The target is a bacterial rubrerythrin diiron-binding domain-containing protein.

Target sequence: MKKLLEDAIQAEHDAMRFYKKISDSVKNKIAKKKLDKLSREEESHERKLIKMYRKLFEESFTPEDKFNVNPEFNIVEEKDWDKVKSLDIVKIALQSEIKAIEHYTKMLEKTVDEEDKKYINELIKVEKYHADLLKREYDILKKQDYWDNPTLENLGDLRL

Starting minibinder: QSVLAILILIYQNPKQSVPNAIEFFNNLPDDGDDGDGDDDDDVQIIIVAKVVFFYVKEQQKKKQ

This is the structural model for those sequences.
Amino acid sequence: MKKLLEDAIQAEHDAMRFYKKISDSVKNKIAKKKLDKLSREEESHERKLIKMYRKLFEESFTPEDKFNVNPEFNIVEEKDWDKVKSLDIVKIALQSEIKAIEHYTKMLEKTVDEEDKKYINELIKVEKYHADLLKREYDILKKQDYWDNPTLENLGDLRL
Amino acid sequence: QSVLAILILIYQNPKQSVPNAIEFFNNLPDDGDDGDGDDDDDVQIIIVAKVVFFYVKEQQKKKQ
């Protein structure tokens, strides 16, 4: 339980920092507002999980700021480019949401407090909503099907 | 401004994934349609933000 909760707090913290940094860099007022809302939602999740951690283990957990949120960060191994399909980027996100659902489900199984169970179920619902959005987008991309084999011919329309 | 277009652009230029996401967000409609920005705009922003976040996070794990 302790490690599961630490990993969840760290994941929410990383997301909160990333969305905040992106929001700070966006000038479109509507997009900025929604990115800031997304960041505040992750912060709320982190805060409640930290409260649960303190209650269960009688100690404070402080997440680390090791995740680099800078917009100019270069992050891709070039030698693996031929193996990266356009669908893999969406698939990575979808798989990450599915793993988050599994993670919170394991936490739920180890939770005895009814209020804490209720909150973890709310988190599972949020992650399922996000997974559903990503799955719908993945299915749309798969139907358009230039992306199963991302050749230069398939990508030519989007280079401009 | 299609979500599909930005996801392909991120794939083509993974070193520019965050700048390209910021450009996508800056090109979204912002015409004062405040009462109606709850579902469709949220969906696009959530998808792109999460895709870029998890892609960046996954790549940083590989460097460690």

All structures and binding outcomes here are computed predictions, and none comes from an experiment.

The first variant changes the binder's Ala5 to Gly and Ile10 to Val. In silico, its affinity is on par with the reference, which for now is the starting design. Both positions lie in the first helix. Position 5 has no lasting contact with the target in either form, and Val10 still rests against the target's Ile89, so a smaller hydrophobic side chain seems sufficient there. Neither change is kept.

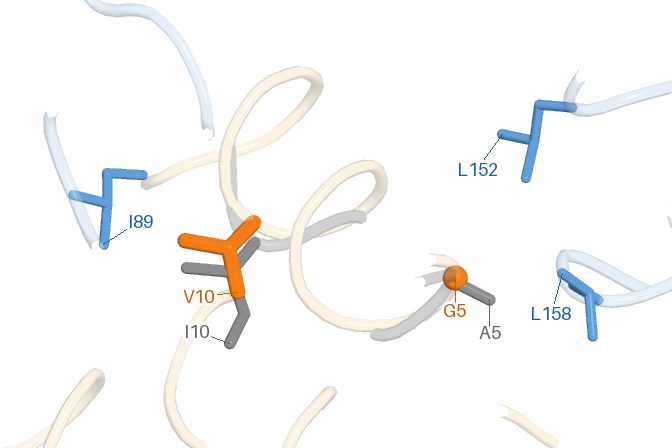
Ile10 to Val and Ala5 to Gly with target Ile89, Leu152 and Leu158, showing old side chains in gray, new ones in orange and target residues in blue. Dashes in these pictures mark polar contacts in a single prediction; a bond that most other predictions lack is treated as absent in the text.

Changing Ala49 to Ile and Phe54 to Leu, both in the third helix, has no expected effect on affinity. Ala49 touches the target's Tyr19, while the larger Ile also reaches Phe18, Ile22 and Leu35. Leu54 stays against target Ala93 and Ser96 but lets go of Glu97, and the binder's Lys50 loses its hydrogen bond to target His130. Gains and losses may cancel, and the reference stands.

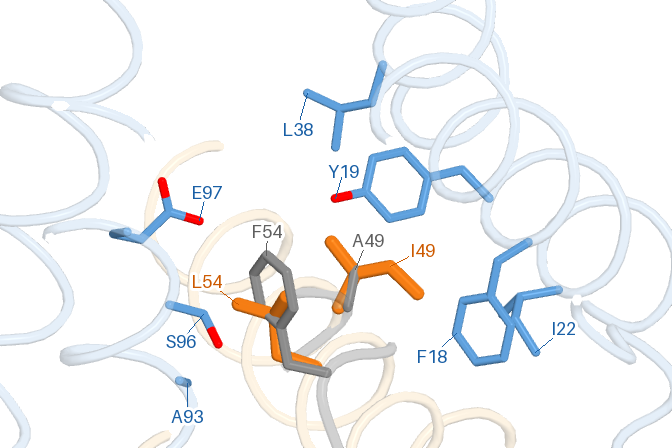
Ala49 to Ile and Phe54 to Leu, with target Phe18, Tyr19, Ile22, Ala93, Ser96 and Glu97.

Compared with the reference, a binder carrying Lys15 to Glu and Val18 to Ile shows no shift in predicted affinity. Reversing the charge at loop position 15 removes a salt bridge to target Glu78, which suggests that this pairing adds little. In the second helix, Ile18 meets target Phe18 and Pro71 just as Val did. Both changes are set aside.

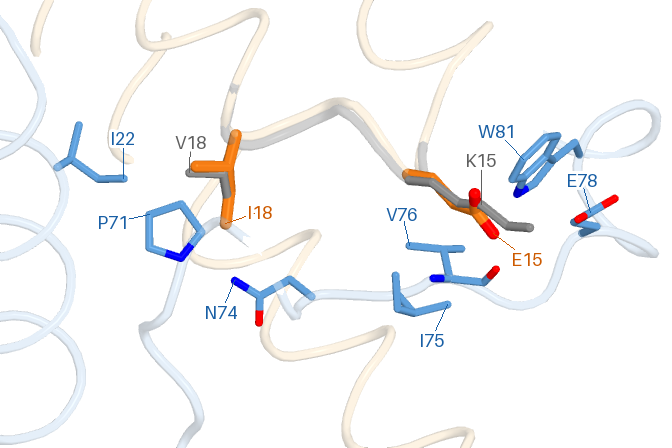
Val18 to Ile and Lys15 to Glu, with target Pro71, Asn74, Ile75, Val76 and Glu78.

With Leu4 to Tyr and Lys57 to Pro, predicted binding goes down. Tyr4 keeps the contact with target Leu141, reaches Gln144 and hydrogen bonds to Asp145. Pro57, however, gives up the lysine's salt bridge to target Asp14 and its contact with Phe67, touching Val69 instead. Proline also lacks the backbone hydrogen that a helix needs, making it the likelier cause in the third helix. The variant is dropped.

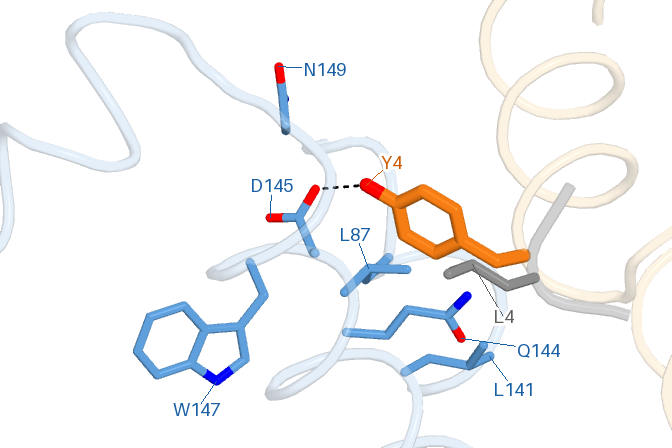
Leu4 to Tyr, with target Leu141, Gln144 and Asp145.

The next variant combines Leu28 to Ile, Ala49 to Glu and Val51 to Ile, and its computed affinity falls far below the reference. No reliable bound arrangement emerges, so only the old contacts can guide us. The backbone of Leu28 hydrogen bonds to target Asn28, and Val51 lies against Ile89 and Val90. Position 49 faces the greasy patch around target Tyr19, where burying a charge would plausibly be costly, though any of these changes could contribute. None is kept.

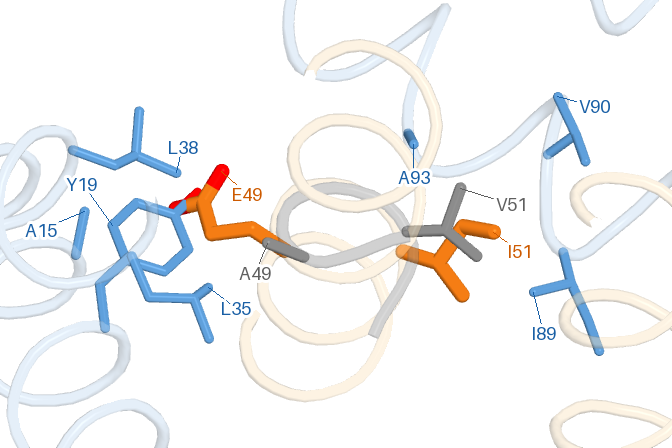
Ala49 to Glu and Val51 to Ile laid onto the earlier design's pose, with target Tyr19, Leu35, Leu38, Ile89 and Val90.

Ile8 to Val with Lys15 to Arg is expected to have no effect on affinity. Neither side chain at position 8 holds onto the target. Arg15 keeps the positive charge but not the salt bridge to target Glu78, and only grazes Asn74 and Trp81. That bridge again looks dispensable, and the reference stays.

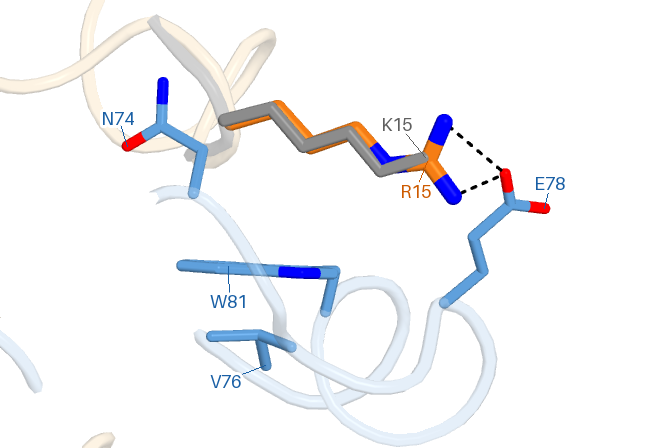
Lys15 to Arg, with target Asn74, Val76, Glu78 and Trp81.

Relative to the reference, Asp42 to Asn and Ile46 to Val bring no change in modelled affinity. Near the start of the third helix, neutral Asn42 still lies against target Lys34 but cannot form a salt bridge with it. Val46 trades target Leu133 for Leu38, one hydrophobic partner for another. These changes are not carried forward.

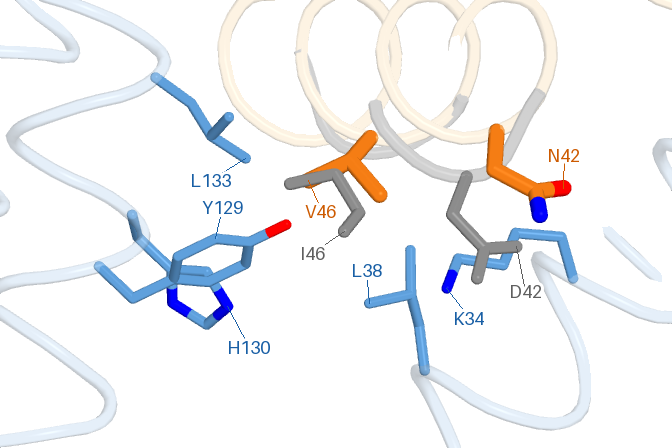
Ile46 to Val and Asp42 to Asn, with target Lys34, Leu38 and Leu133.

For Leu4 to Tyr, Leu28 to Ala and Lys62 to Leu, predicted binding holds level and the reference is retained. Tyr4 sits against target Ile140 and Leu141, and Leu62 finds Lys83 where the lysine had no regular partner. Ala28 preserves the hydrogen bond to target Asn28, as one would expect of a backbone interaction. Seeing Tyr4 tolerated here strengthens the suspicion that Pro57 caused the earlier decline.

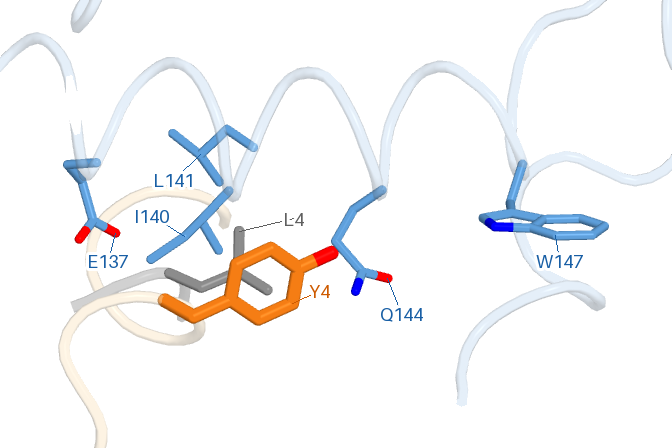
Leu4 to Tyr, with target Glu137, Ile140, Leu141 and Gln144.

In silico, a variant with Tyr11 to Ser and Lys15 to Ser improves on the reference in affinity. Tyr11, at the end of the first helix, spanned target Val84, Lys85, Ser86 and Ile89 and hydrogen bonded to the Val84 backbone. The small serine stays beside Lys85 and Ser86 and bonds to the Ser86 backbone instead. Ser15 only brushes target Asn74 and Ile75, while the binder's Lys50 gains a salt bridge to target Glu42.

Earlier replacements of Lys15 made no apparent difference, so a better fit at position 11 is a reasonable guess, though it is not isolated. This variant becomes the reference.

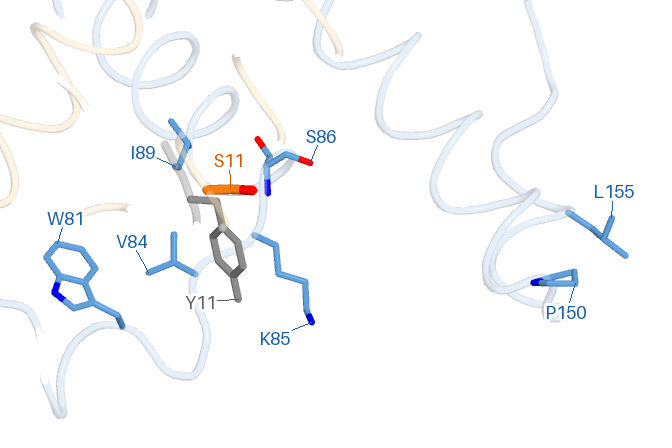
Tyr11 to Ser, with target Val84, Lys85, Ser86 and Ile89.

The predicted effect of Tyr55 to Phe and Lys62 to Arg on affinity is beneficial. Tyr55 touched target Ile89, whereas Phe55 nestles among Trp81, Val84 and Ile89. Shedding the hydroxyl probably suits this hydrophobic patch. Farther along the third helix, Arg62 now lies against target Trp81, and arginine's flat, charged end is a common partner for aromatic rings. Either change could be responsible, and both enter the reference.

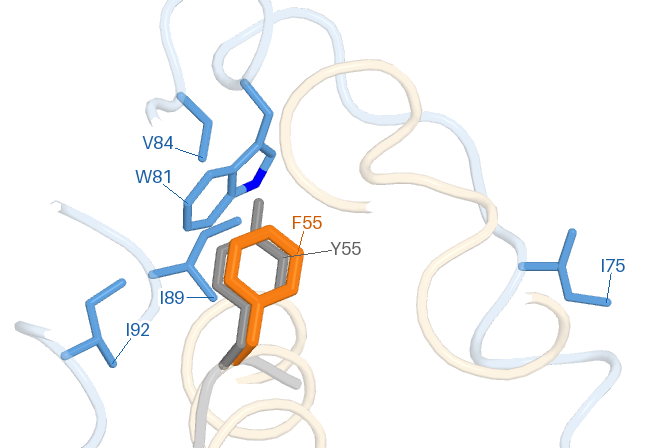
Tyr55 to Phe, with target Trp81, Val84, Ile89 and Ile92.

Against this reference, a binder with Phe25 to Trp, Ala49 to Gly and Arg62 to Met shows a large loss of predicted affinity. The binder shifts on the target. Phe25, in the second helix, fitted against target Ile22, Val26 and Leu35, but Trp25 finds no stable partner. Gly49 only skims target Phe18 and Tyr19, and Met62 loses Trp81. An oversized ring and a helix-loosening glycine are both plausible causes. The variant is discarded.

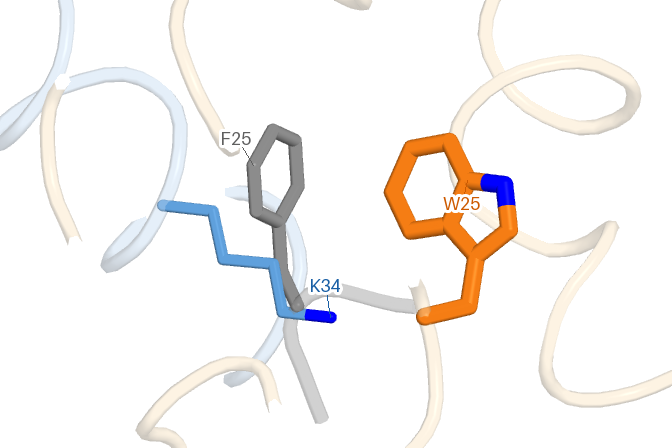
Phe25 to Trp near target Lys34, with the old binder laid onto the new pose.

Val43 to Glu and Gln60 to Glu move predicted binding in neither direction. Glu43 keeps its contact with target Leu133 and adds a salt bridge to Arg136. At the other end of the third helix, Glu60 retains target Phe67 and the hydrogen bond to the Asn68 backbone but loses one to Asn74. The trade may simply be even, and the reference is unchanged.

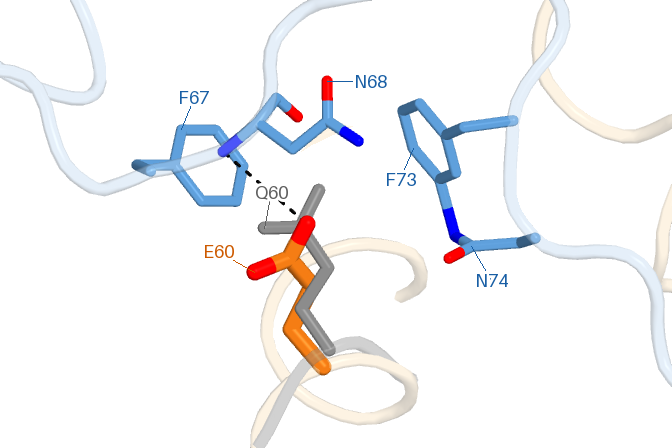
Gln60 to Glu, with target Phe67, Asn68, Phe73 and Asn74.

The computed affinity of a variant with Leu4 to Pro and Gln60 to Lys matches the reference. Pro4 still touches target Leu141, and proline is generally easier to accommodate in a helix's first turn than deeper in. Lys60 keeps the same hold on target Phe67 and the Asn68 backbone as Glu did, so charge seems unimportant there. The variant is not adopted.

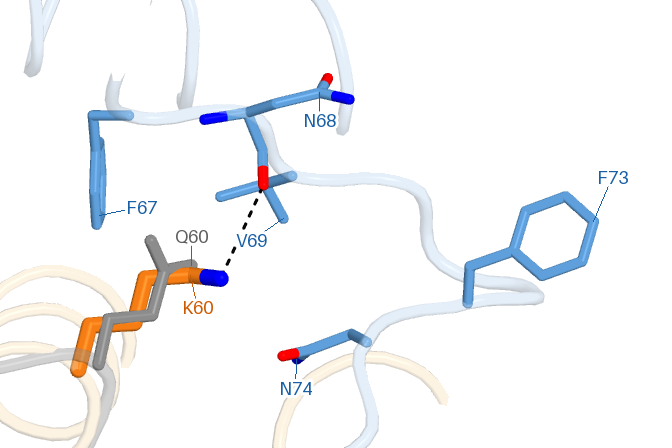
Gln60 to Lys, with target Phe67, Asn68, Val69 and Asn74.

Ile10 to Gln with Gln16 to Arg has a detrimental effect on modelled affinity. Polar Gln10 abandons target Ile89, and Arg16 loses the loop's faint contact with Ile75. The binder's Val3 and Leu7 also slip off target Glu137 and Val90, respectively. Since Val was tolerated at position 10, the loss of hydrophobic character may be to blame, although Arg16 cannot be excluded. The reference stands.

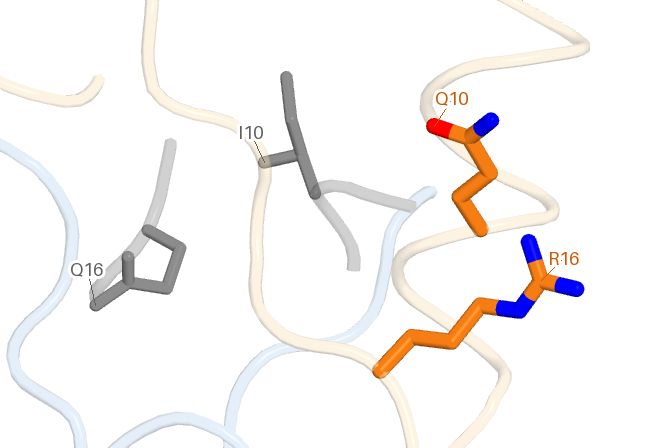
Gln16 to Arg and Ile10 to Gln, with the old binder laid onto the new pose and no target residue near enough to draw.

Compared with the reference, a binder carrying Leu4 to Pro, Leu7 to Ile and Asp30 to Glu gains predicted affinity. Leu7 touched target Val90, while Ile7 also engages Ser86, Ile89, Glu137 and Leu141. Pro4 moves from target Leu141 to Glu137, and the binder's Ile8 takes up Leu141. Loop residue 30 stays against target Asn28. The first helix appears better seated, perhaps through Ile7, since Pro4 brought no gain in its earlier pairing. All these changes pass into the new reference.

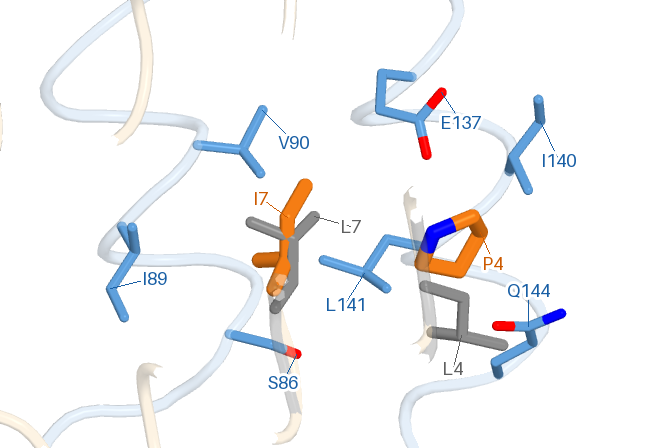
Leu7 to Ile and Leu4 to Pro, with target Ser86, Ile89, Val90, Glu137 and Leu141.

With Gly35 to Glu and Asp42 to Gln, predicted binding stays where it was. Position 35 lies in the long acidic loop and does not engage the target either way. Gln42, like Asn before it, remains against target Lys34 without the salt bridge, which again seems to contribute little. Neither change is kept.

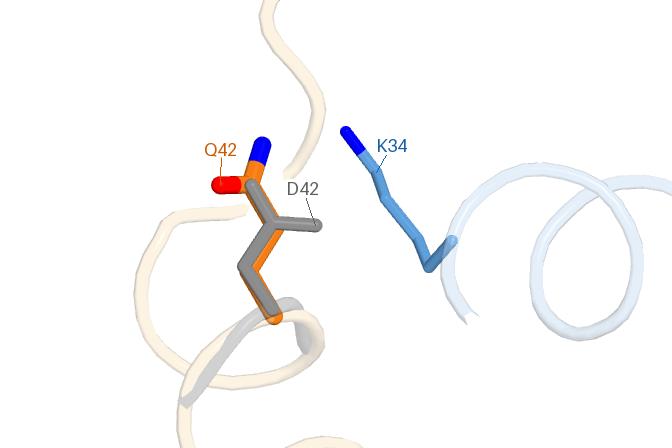
Asp42 to Gln, with target Lys34.

In silico, combining Asp42 to Gln, Val43 to Glu and Gln60 to Glu leaves affinity on par with the reference. The salt bridge to target Lys34 disappears, Glu43 forms one with Arg136, and Glu60 keeps its hydrogen bond to the Asn68 backbone. Rearranging charges at the ends of the third helix seems to achieve little, and the reference remains.

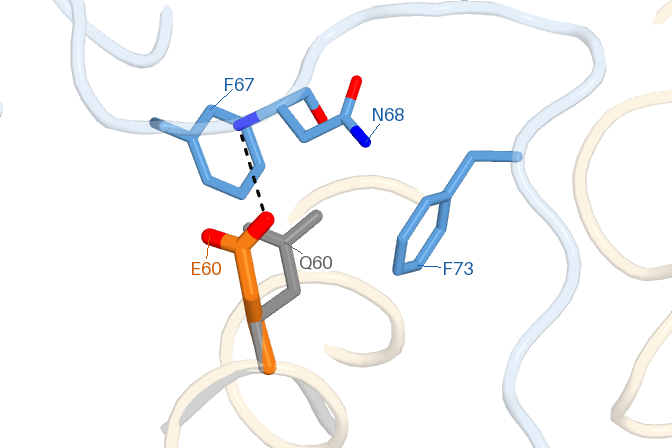
Gln60 to Glu, with target Phe67, Asn68 and Phe73.

No effect on affinity is expected from Pro14 to Val and Ile46 to Thr. Val14 touches target Trp81 from the loop, as proline did. Ile46 only grazes target His130 and Leu133 in this reference, and Thr46 is similarly loose, also brushing Lys34 and Leu38. That may be why a more polar side chain is tolerated. The changes are not retained.

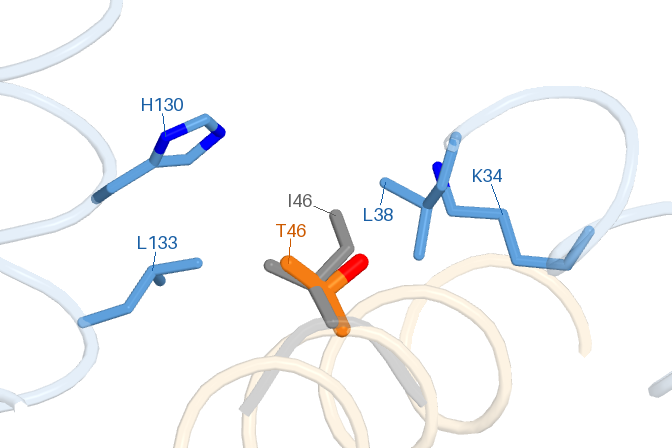
Ile46 to Thr, with target Lys34, Leu38, His130 and Leu133.

The best design overall carries Leu4 to Pro, Leu7 to Ile, Tyr11 to Ser, Lys15 to Ser, Asp30 to Glu, Tyr55 to Phe and Lys62 to Arg. It is predicted to bind far better than the starting design, and its interface is modelled with confidence.

Final sequence: QSVPAIIILISQNPSQSVPNAIEFFNNLPEDGDDGDGDDDDDVQIIIVAKVVFFFVKEQQKRKQ

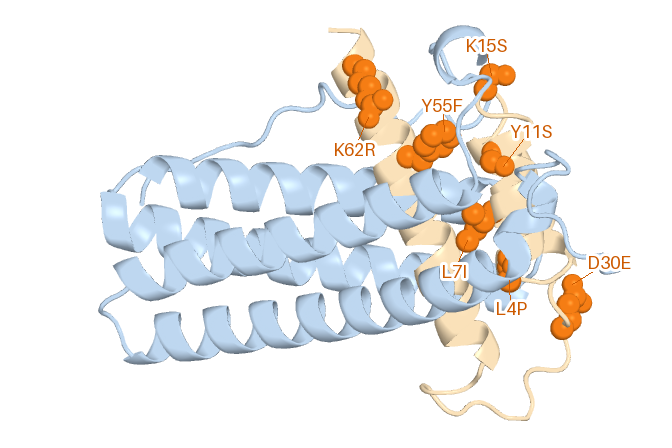
The whole final complex, with the target in pale blue, the binder in pale orange and side chains that differ from the start as orange spheres.

For this target, the predictions favor well-fitted hydrophobic side chains, with the caveat that every change was tested in combination. In the binder's first helix, that means Ile7 against target Ile89, Val90 and Leu141, Ile or Val at position 10, and a small Ser11 beside target Ser86. In the second helix, it means Phe25 against target Ile22, Val26 and Leu35.

Along the third helix, the predictions favor a nonpolar Ala or Ile at 49 facing target Tyr19, Phe or Leu at 54 facing Ala93, and Phe55 and Arg62 next to Trp81. The binder's Lys57 pairs with target Asp14. Its Lys50, paired with target Glu97, and Phe53, against target Phe18 and Phe67, also line the interface but were never varied.

Binder positions 15, 42, 43 and 60 accept different charges, and adding or removing salt bridges among them shows no clear effect of its own. The changes to avoid are the main suspects in the variants predicted to bind more weakly: Pro at 57, Glu or Gly at 49, Trp at 25 and a polar Gln at 10.